Our target is a YggU family protein from the Parcubacteria group.

Here is the target sequence: MYIKVEVLAGAKEESVEKTGCDSFVISVREKAEQNSANRRILELIRTEFGGRGVVVKIISGHHSPRKILSVEKPPPRRPAEEARKNPPEKRDLK

And here is the minibinder we start from: GPREFFRRAIRDLRTVSHDDVMAVFHRYDPFMERLLSEGQFSPDEAEFARAAFDQFIDIFIRRERARQNQ

Predicted complex (target, then binder):
């Protein structure tokens, strides 16, 4: 899933506010310095969506206050992951 | 001009087949980001460009949500 995030960097207080079904406004104390602010935003969104099993990436706006993130929750229906419990092609050897 | 570029990006993302949405997004998005960060826009052009990029992003999100719901 994809979300819009508007970032208020260098804020006095940290906050996460959902402003729509796929929109957030996030305040962080880190300045608009590249890595620390972006890293904190990813941590906050990961927590908002259920924790460390969640994968969050910046898709657009790495250097912009307006960002698009992809959020992938832990997968409930991934047949490929269930198939990994099998050796690749040696099922014939059972 | 940039107005025509943004309009084309939006049109392409709206009309492309479902399987190609991500490819079209990645084709346009880096260049749109560069124009927004490096472009020398008048205030009116800057407002247009920001609104156009926002629309482009909204289309991407809506199409990806529709895919996930099916």
């Amino acid at each position: 899933m994809y979300i819009k995030v508007e970032v208020l960097a260098g804020a006095k207080e940290e906050s996460v506010e959902k402003t729509g079904c796929d929109s957030f406004v996030i305040s962080v104390r880190e300045k608009a310095e590249q890595n620390s602010a972006n890293r904190r935003i990813l941590e906050l969104i990961r927590t908002e969506f259920g924790g460390r099993g969640v994968v969050v990436k910046i898709i657009s706006g790495h250097h912009s206050p307006r960002k698009i993130l992809s959020v992938e929750k832990p997968p409930p229906r991934r047949p490929a992951e269930e198939a990994r419990k099998n050796p690749p092609e040696k099922r014939d050897l059972k | 001009g940039p107005r025509e570029f943004f309009r084309r990006a939006i049109r392409d993302l709206r009309t492309v087949s479902h399987d190609d949405v991500m490819a079209v997004f990645h084709r346009y998005d880096p260049f749109m980001e560069r124009l927004l960060s490096e472009g020398q826009f008048s205030p009116d052009e800057a407002e247009f460009a920001r609104a156009a990029f926002d629309q482009f992003i909204d289309i991407f999100i809506r199409r990806e949500r529709a895919r996930q719901n099916q």

Every structure and every effect on binding you'll hear about is a computed prediction, not a measurement.

## Variant 1: E33D and R50G

We begin with E33D in the binder's second helix and R50G in its third, and predicted binding is weaker. Neither this variant nor the start can be placed reliably on the target, so we have no contacts to compare. Glycine may destabilize the helix, but we can't separate the mutations. The start remains the running best.

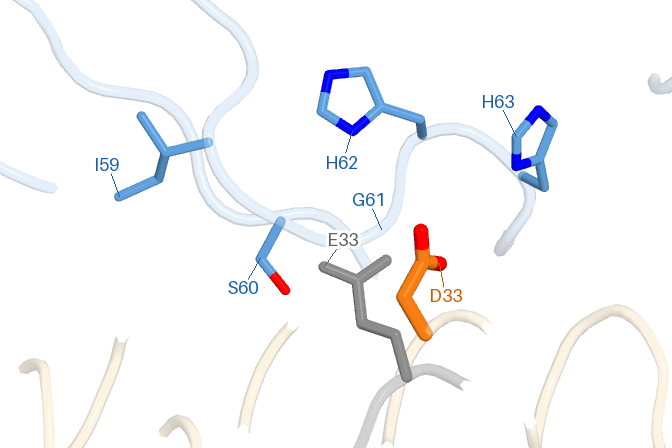
Binder mutation E33D with target residues I59 through H63, showing the old side chain in gray, the new one in orange and the target's residues in blue. Throughout, dashed lines are the polar contacts of just the one model drawn; the text follows the consensus of the predictions, so the two can differ.

## Variant 2: I61E

As long as I61E is included, the binder is expected to underperform the running best. This puts a charge in place of a hydrophobic side chain on helix 3. Losing nonpolar surface may be the cost, though the docking is too uncertain to show that.

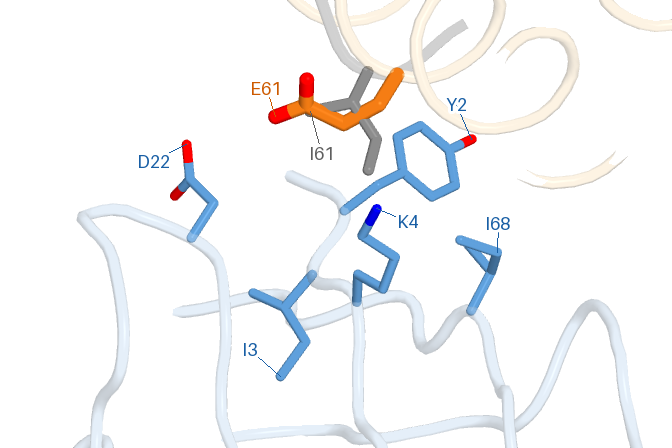
Binder mutation I61E with target residues Y2, I3, K4, D22 and I68.

## Variant 3: F53Q

With F53Q present, the binder's modelled hold on the target stays about the same. An aromatic ring on helix 3 becomes a polar amide, and we have no dependable contacts to explain why that matters so little. We keep F53.

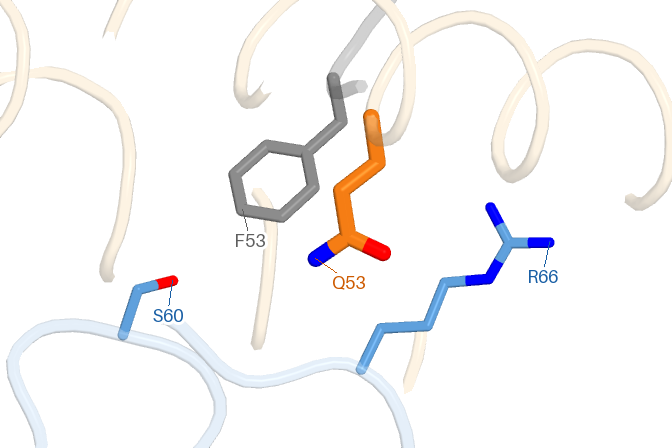
Binder mutation F53Q with the target's S60 and R66.

## Variant 4: H26R

Over on helix 2, predicted binding after H26R is essentially unchanged. Arginine is longer than histidine and more consistently positive, but the binder still finds no convincing position on the target. We stay with the start.

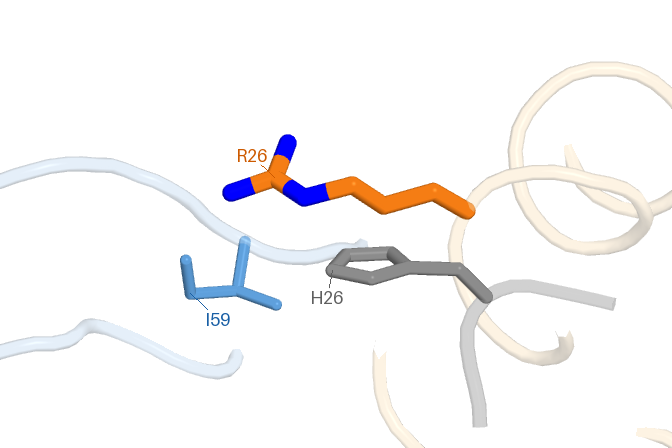
Binder mutation H26R with the target's I59.

## Variant 5: F25S and R50K

With F25S and R50K included, the binder is predicted to fall behind the running best. Helix 2 gives up a large hydrophobic ring, while helix 3 swaps one positive side chain for another. You might suspect the lost ring, but the mutations come together, and no trustworthy contacts help us choose.

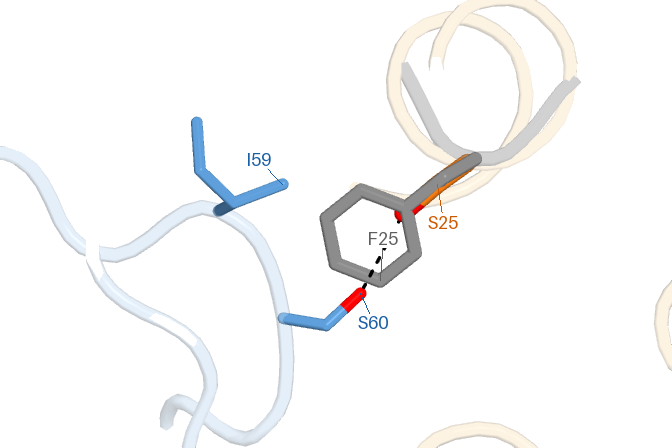
Binder mutation F25S with target residues I59 and S60, the old binder laid onto the new pose.

## Variant 6: E64D

Provided E64D is present, the binder's grip is expected to hold about steady. This helix 3 mutation keeps the negative charge and shortens the side chain by a carbon. The binding arrangement remains unresolved, and we keep E64.

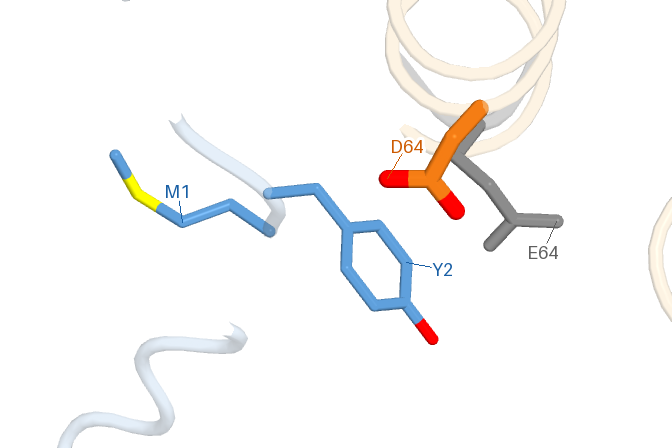
Binder mutation E64D with the target's M1 and Y2.

## Variant 7: F25E and F53Y

Computed binding after F25E and F53Y is weaker. The phenylalanine on helix 2 becomes an acid, and the one on helix 3 gains a hydroxyl. Both positions grow more polar, but without a credible complex we can't say which matters. Neither mutation is kept.

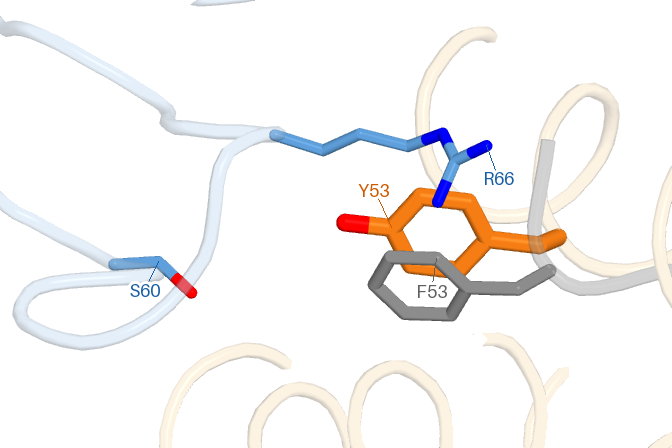
Binder mutation F53Y with target residues S60 and R66.

## Variant 8: D54Y

As long as it carries D54Y, the binder is predicted to trail the running best. A small acid on helix 3 becomes a bulky aromatic. Either the lost charge or the added size could be responsible, and the uncertain placement leaves that open.

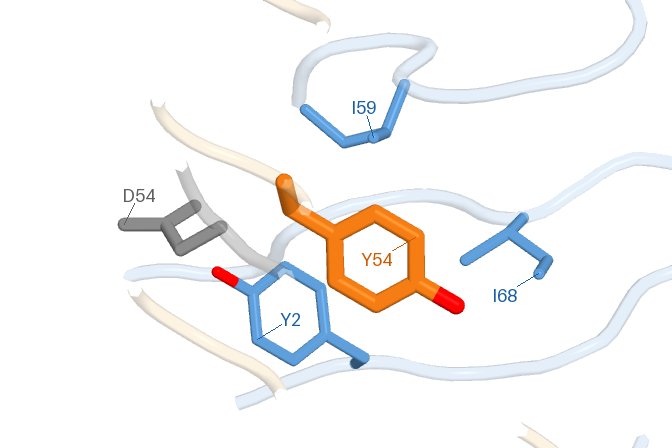
Binder mutation D54Y with target residues Y2, I59 and I68, the old binder superimposed on the new pose.

## Variant 9: F60I and I61Y

With F60I and I61Y present, the modelled hold loosens. These neighbors on helix 3 effectively trade shapes, aromatic to branched and branched to aromatic. We have no reliable contacts to explain the result, and the start is still the running best.

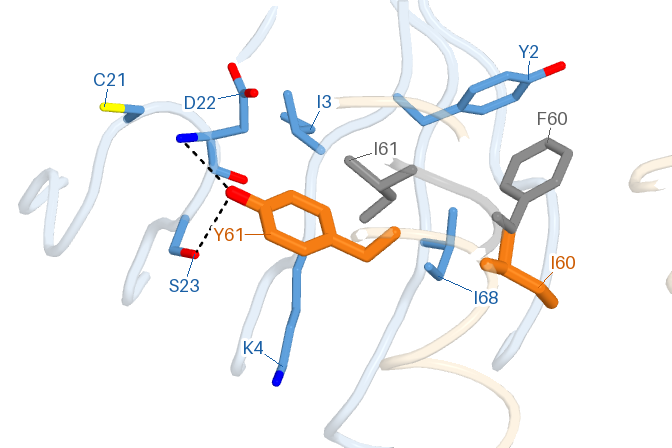
Binder mutations I61Y and F60I with target residues including Y2, K4, D22 and I68.

## Variant 10: D54Q and I57M

Predicted binding after D54Q and I57M is weaker. On helix 3, we neutralize an acid and, about a turn away, replace a branched side chain with a flexible one. The docking is again uncertain, and this pair alone can't tell us which mutation costs us.

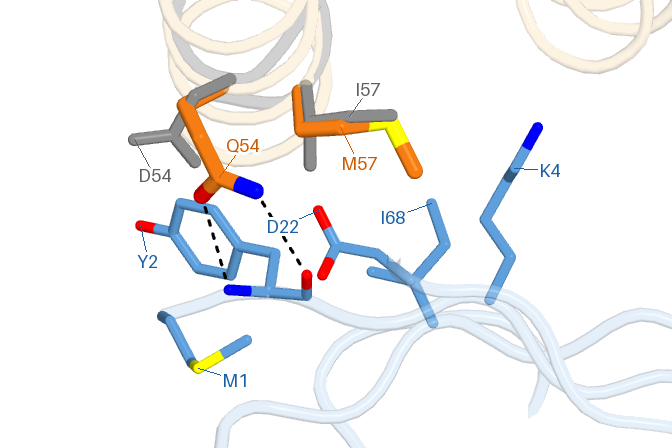
Binder mutations I57M and D54Q with target residues M1, Y2, K4, D22 and I68, the old binder overlaid on the new pose.

## Variant 11: I57M

With only I57M included, the binder is expected to outbind the running best. Where the start had no clear placement, we now see M57 resting against R66, K67 and I68 on a target strand. Methionine's flexible chain plausibly fits against the isoleucine and the nonpolar parts of those basic residues.

Notice that the previous variant differs only by D54Q, which suggests the binder's D54 is worth keeping. We carry I57M forward in the new running best.

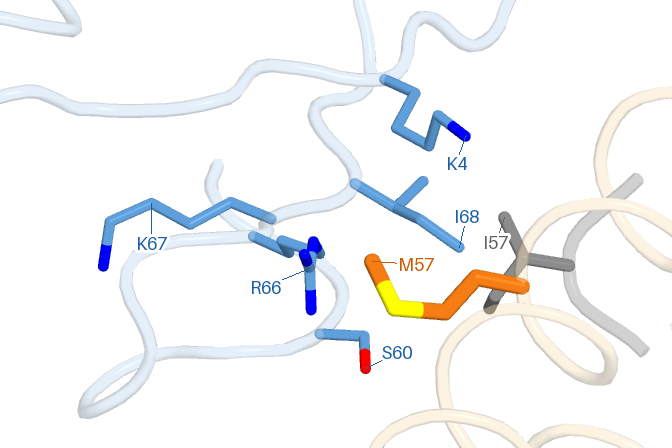
Binder mutation I57M with target residues K4, S60, R66, K67 and I68.

## Variant 12: R50D

Provided R50D is present, the predicted hold stays roughly where it is. The binder's R50 has no consistent partner on the target, whereas D50 forms a salt bridge with target R66. Meanwhile, binder I61 loses contact with target Y2, so the gain and loss may cancel. The running best keeps R50.

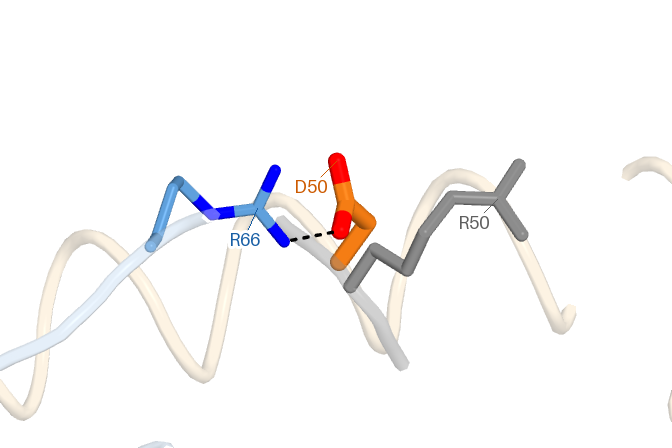
Binder mutation R50D with the target's R66.

## Variant 13: I61M

Predicted binding after I61M is far stronger. Isoleucine here already touches the target's Y2, I3, D22 and I68. Methionine keeps all of those and also reaches K4. Elsewhere, binder E33 now meets target H62, and binder M57 meets target S60.

The likely reading is that a longer, unbranched, nonpolar side chain fits this patch and lets both helices settle. That would also fit the earlier setbacks with charged glutamate and bulky tyrosine, although tyrosine came with another mutation. The running best now carries I57M and I61M.

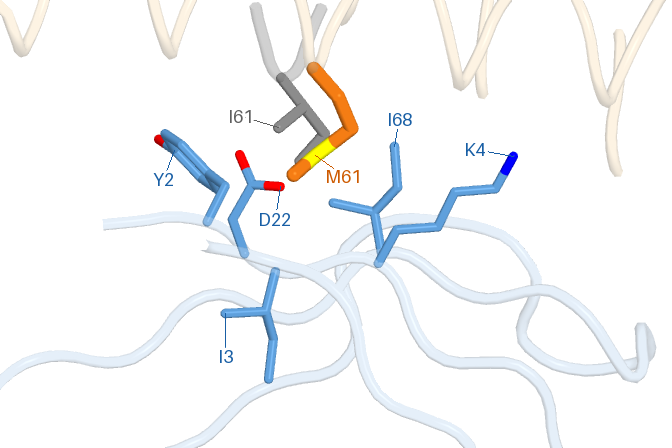
Binder mutation I61M with target residues Y2, I3, K4, D22 and I68.

## Variant 14: M61V

As long as M61V is included, the binder is predicted to fall far short of the running best. Valine still touches target Y2, D22 and I68, but loses I3 and K4. The contacts from binder E33 to target H62 and from binder M57 to target S60 also disappear. So being hydrophobic seems insufficient here, and reach appears to matter. We keep M61.

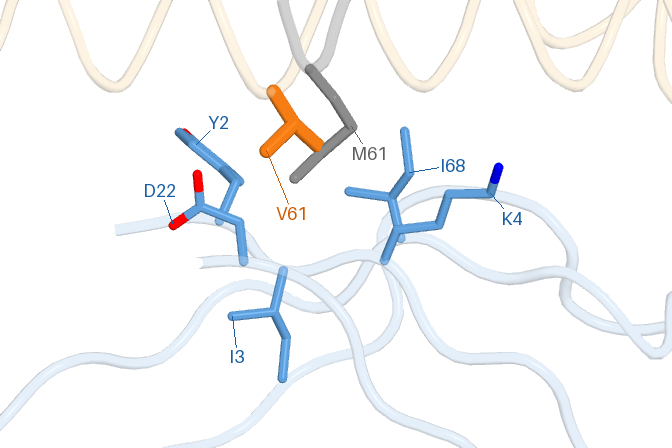
Binder mutation M61V with the target's Y2, I3, K4, D22 and I68.

## Variant 15: F41L and R50D

Provided F41L and R50D are present, the binder's hold is expected to tighten. Position 41 lies in a binder loop, and neither side chain there makes lasting contact with the target. D50 again forms the salt bridge to target R66 that R50 cannot, and binder M57 gains contact with target K4.

It's tempting to credit the salt bridge, but R50D alone made little difference before M61 arrived. The benefit could depend on that methionine, on an indirect effect of L41, or on both. We carry both mutations forward.

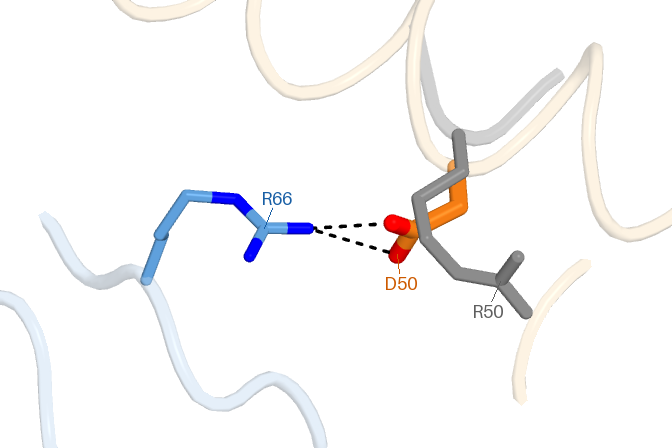
Binder mutation R50D with target residue R66.

## Variant 16: F25Y

Computed binding after F25Y is far weaker. On helix 2, F25 lies against the target's S60 and I68. Tyrosine stays against S60 and even hydrogen bonds to it, but loses I68. Elsewhere, binder E33 loses target S60, binder M57 loses target K4, and binder F60 loses target I59. Making room for the hydroxyl may shift the binder, costing more in packing than the hydrogen bond repays. We keep F25.

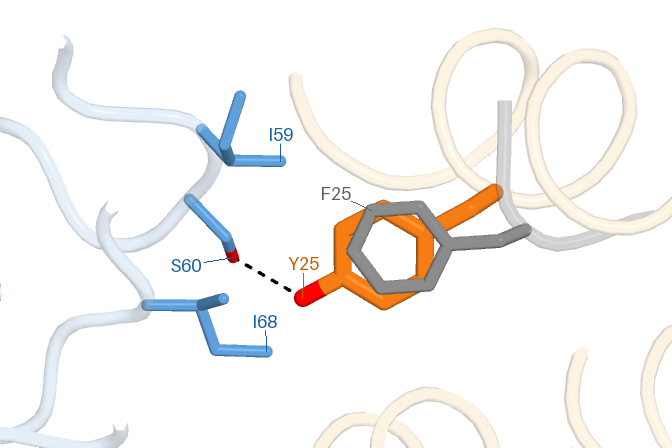
Binder mutation F25Y with target residues I59, S60 and I68.

## What this target wants

Our overall best is variant 15, carrying F41L, R50D, I57M and I61M. It is predicted to bind far better than the start, with a confidently modelled interface.

Here is its sequence: GPREFFRRAIRDLRTVSHDDVMAVFHRYDPFMERLLSEGQLSPDEAEFADAAFDQFMDIFMRRERARQNQ

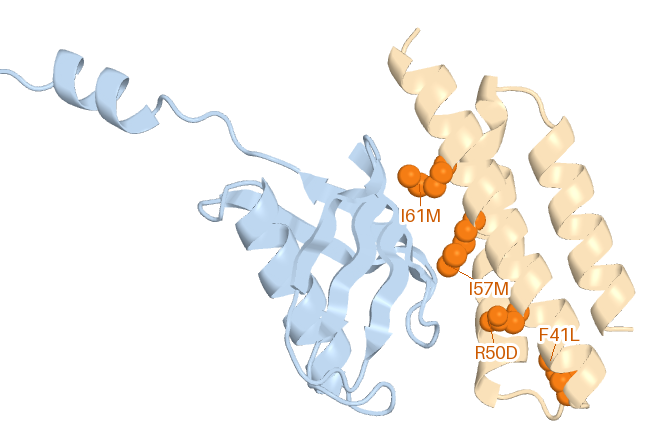
The whole final complex, with the target in pale blue, the binder in pale orange and side chains that differ from the start as orange spheres.

So what do the predictions favor? Above all, they favor long, flexible, nonpolar side chains at binder positions 57 and 61, where methionines together cover the target's strands around Y2, K4 and I68. Phenylalanines at binder positions 25 and 60 also meet I68, and binder M22 and E64 lie against Y2.

Around that center, the model pairs opposite charges. Binder D50 and D54 form salt bridges with target R66, binder D54 and D58 with target K4, and binder R65 with target D22. From helix 2, D29 hydrogen bonds to target S60, and E33 to the target loop at G61 and H62. Several of these were never varied alone, so their individual worth is uncertain, as is that of L41.

The predictions discourage a short or charged side chain at binder position 61, a hydroxyl on the ring at 25, and giving up the acid at 54. They favor keeping the methionines and F25 closely fitted to the target, with polar contacts added only where that fit survives.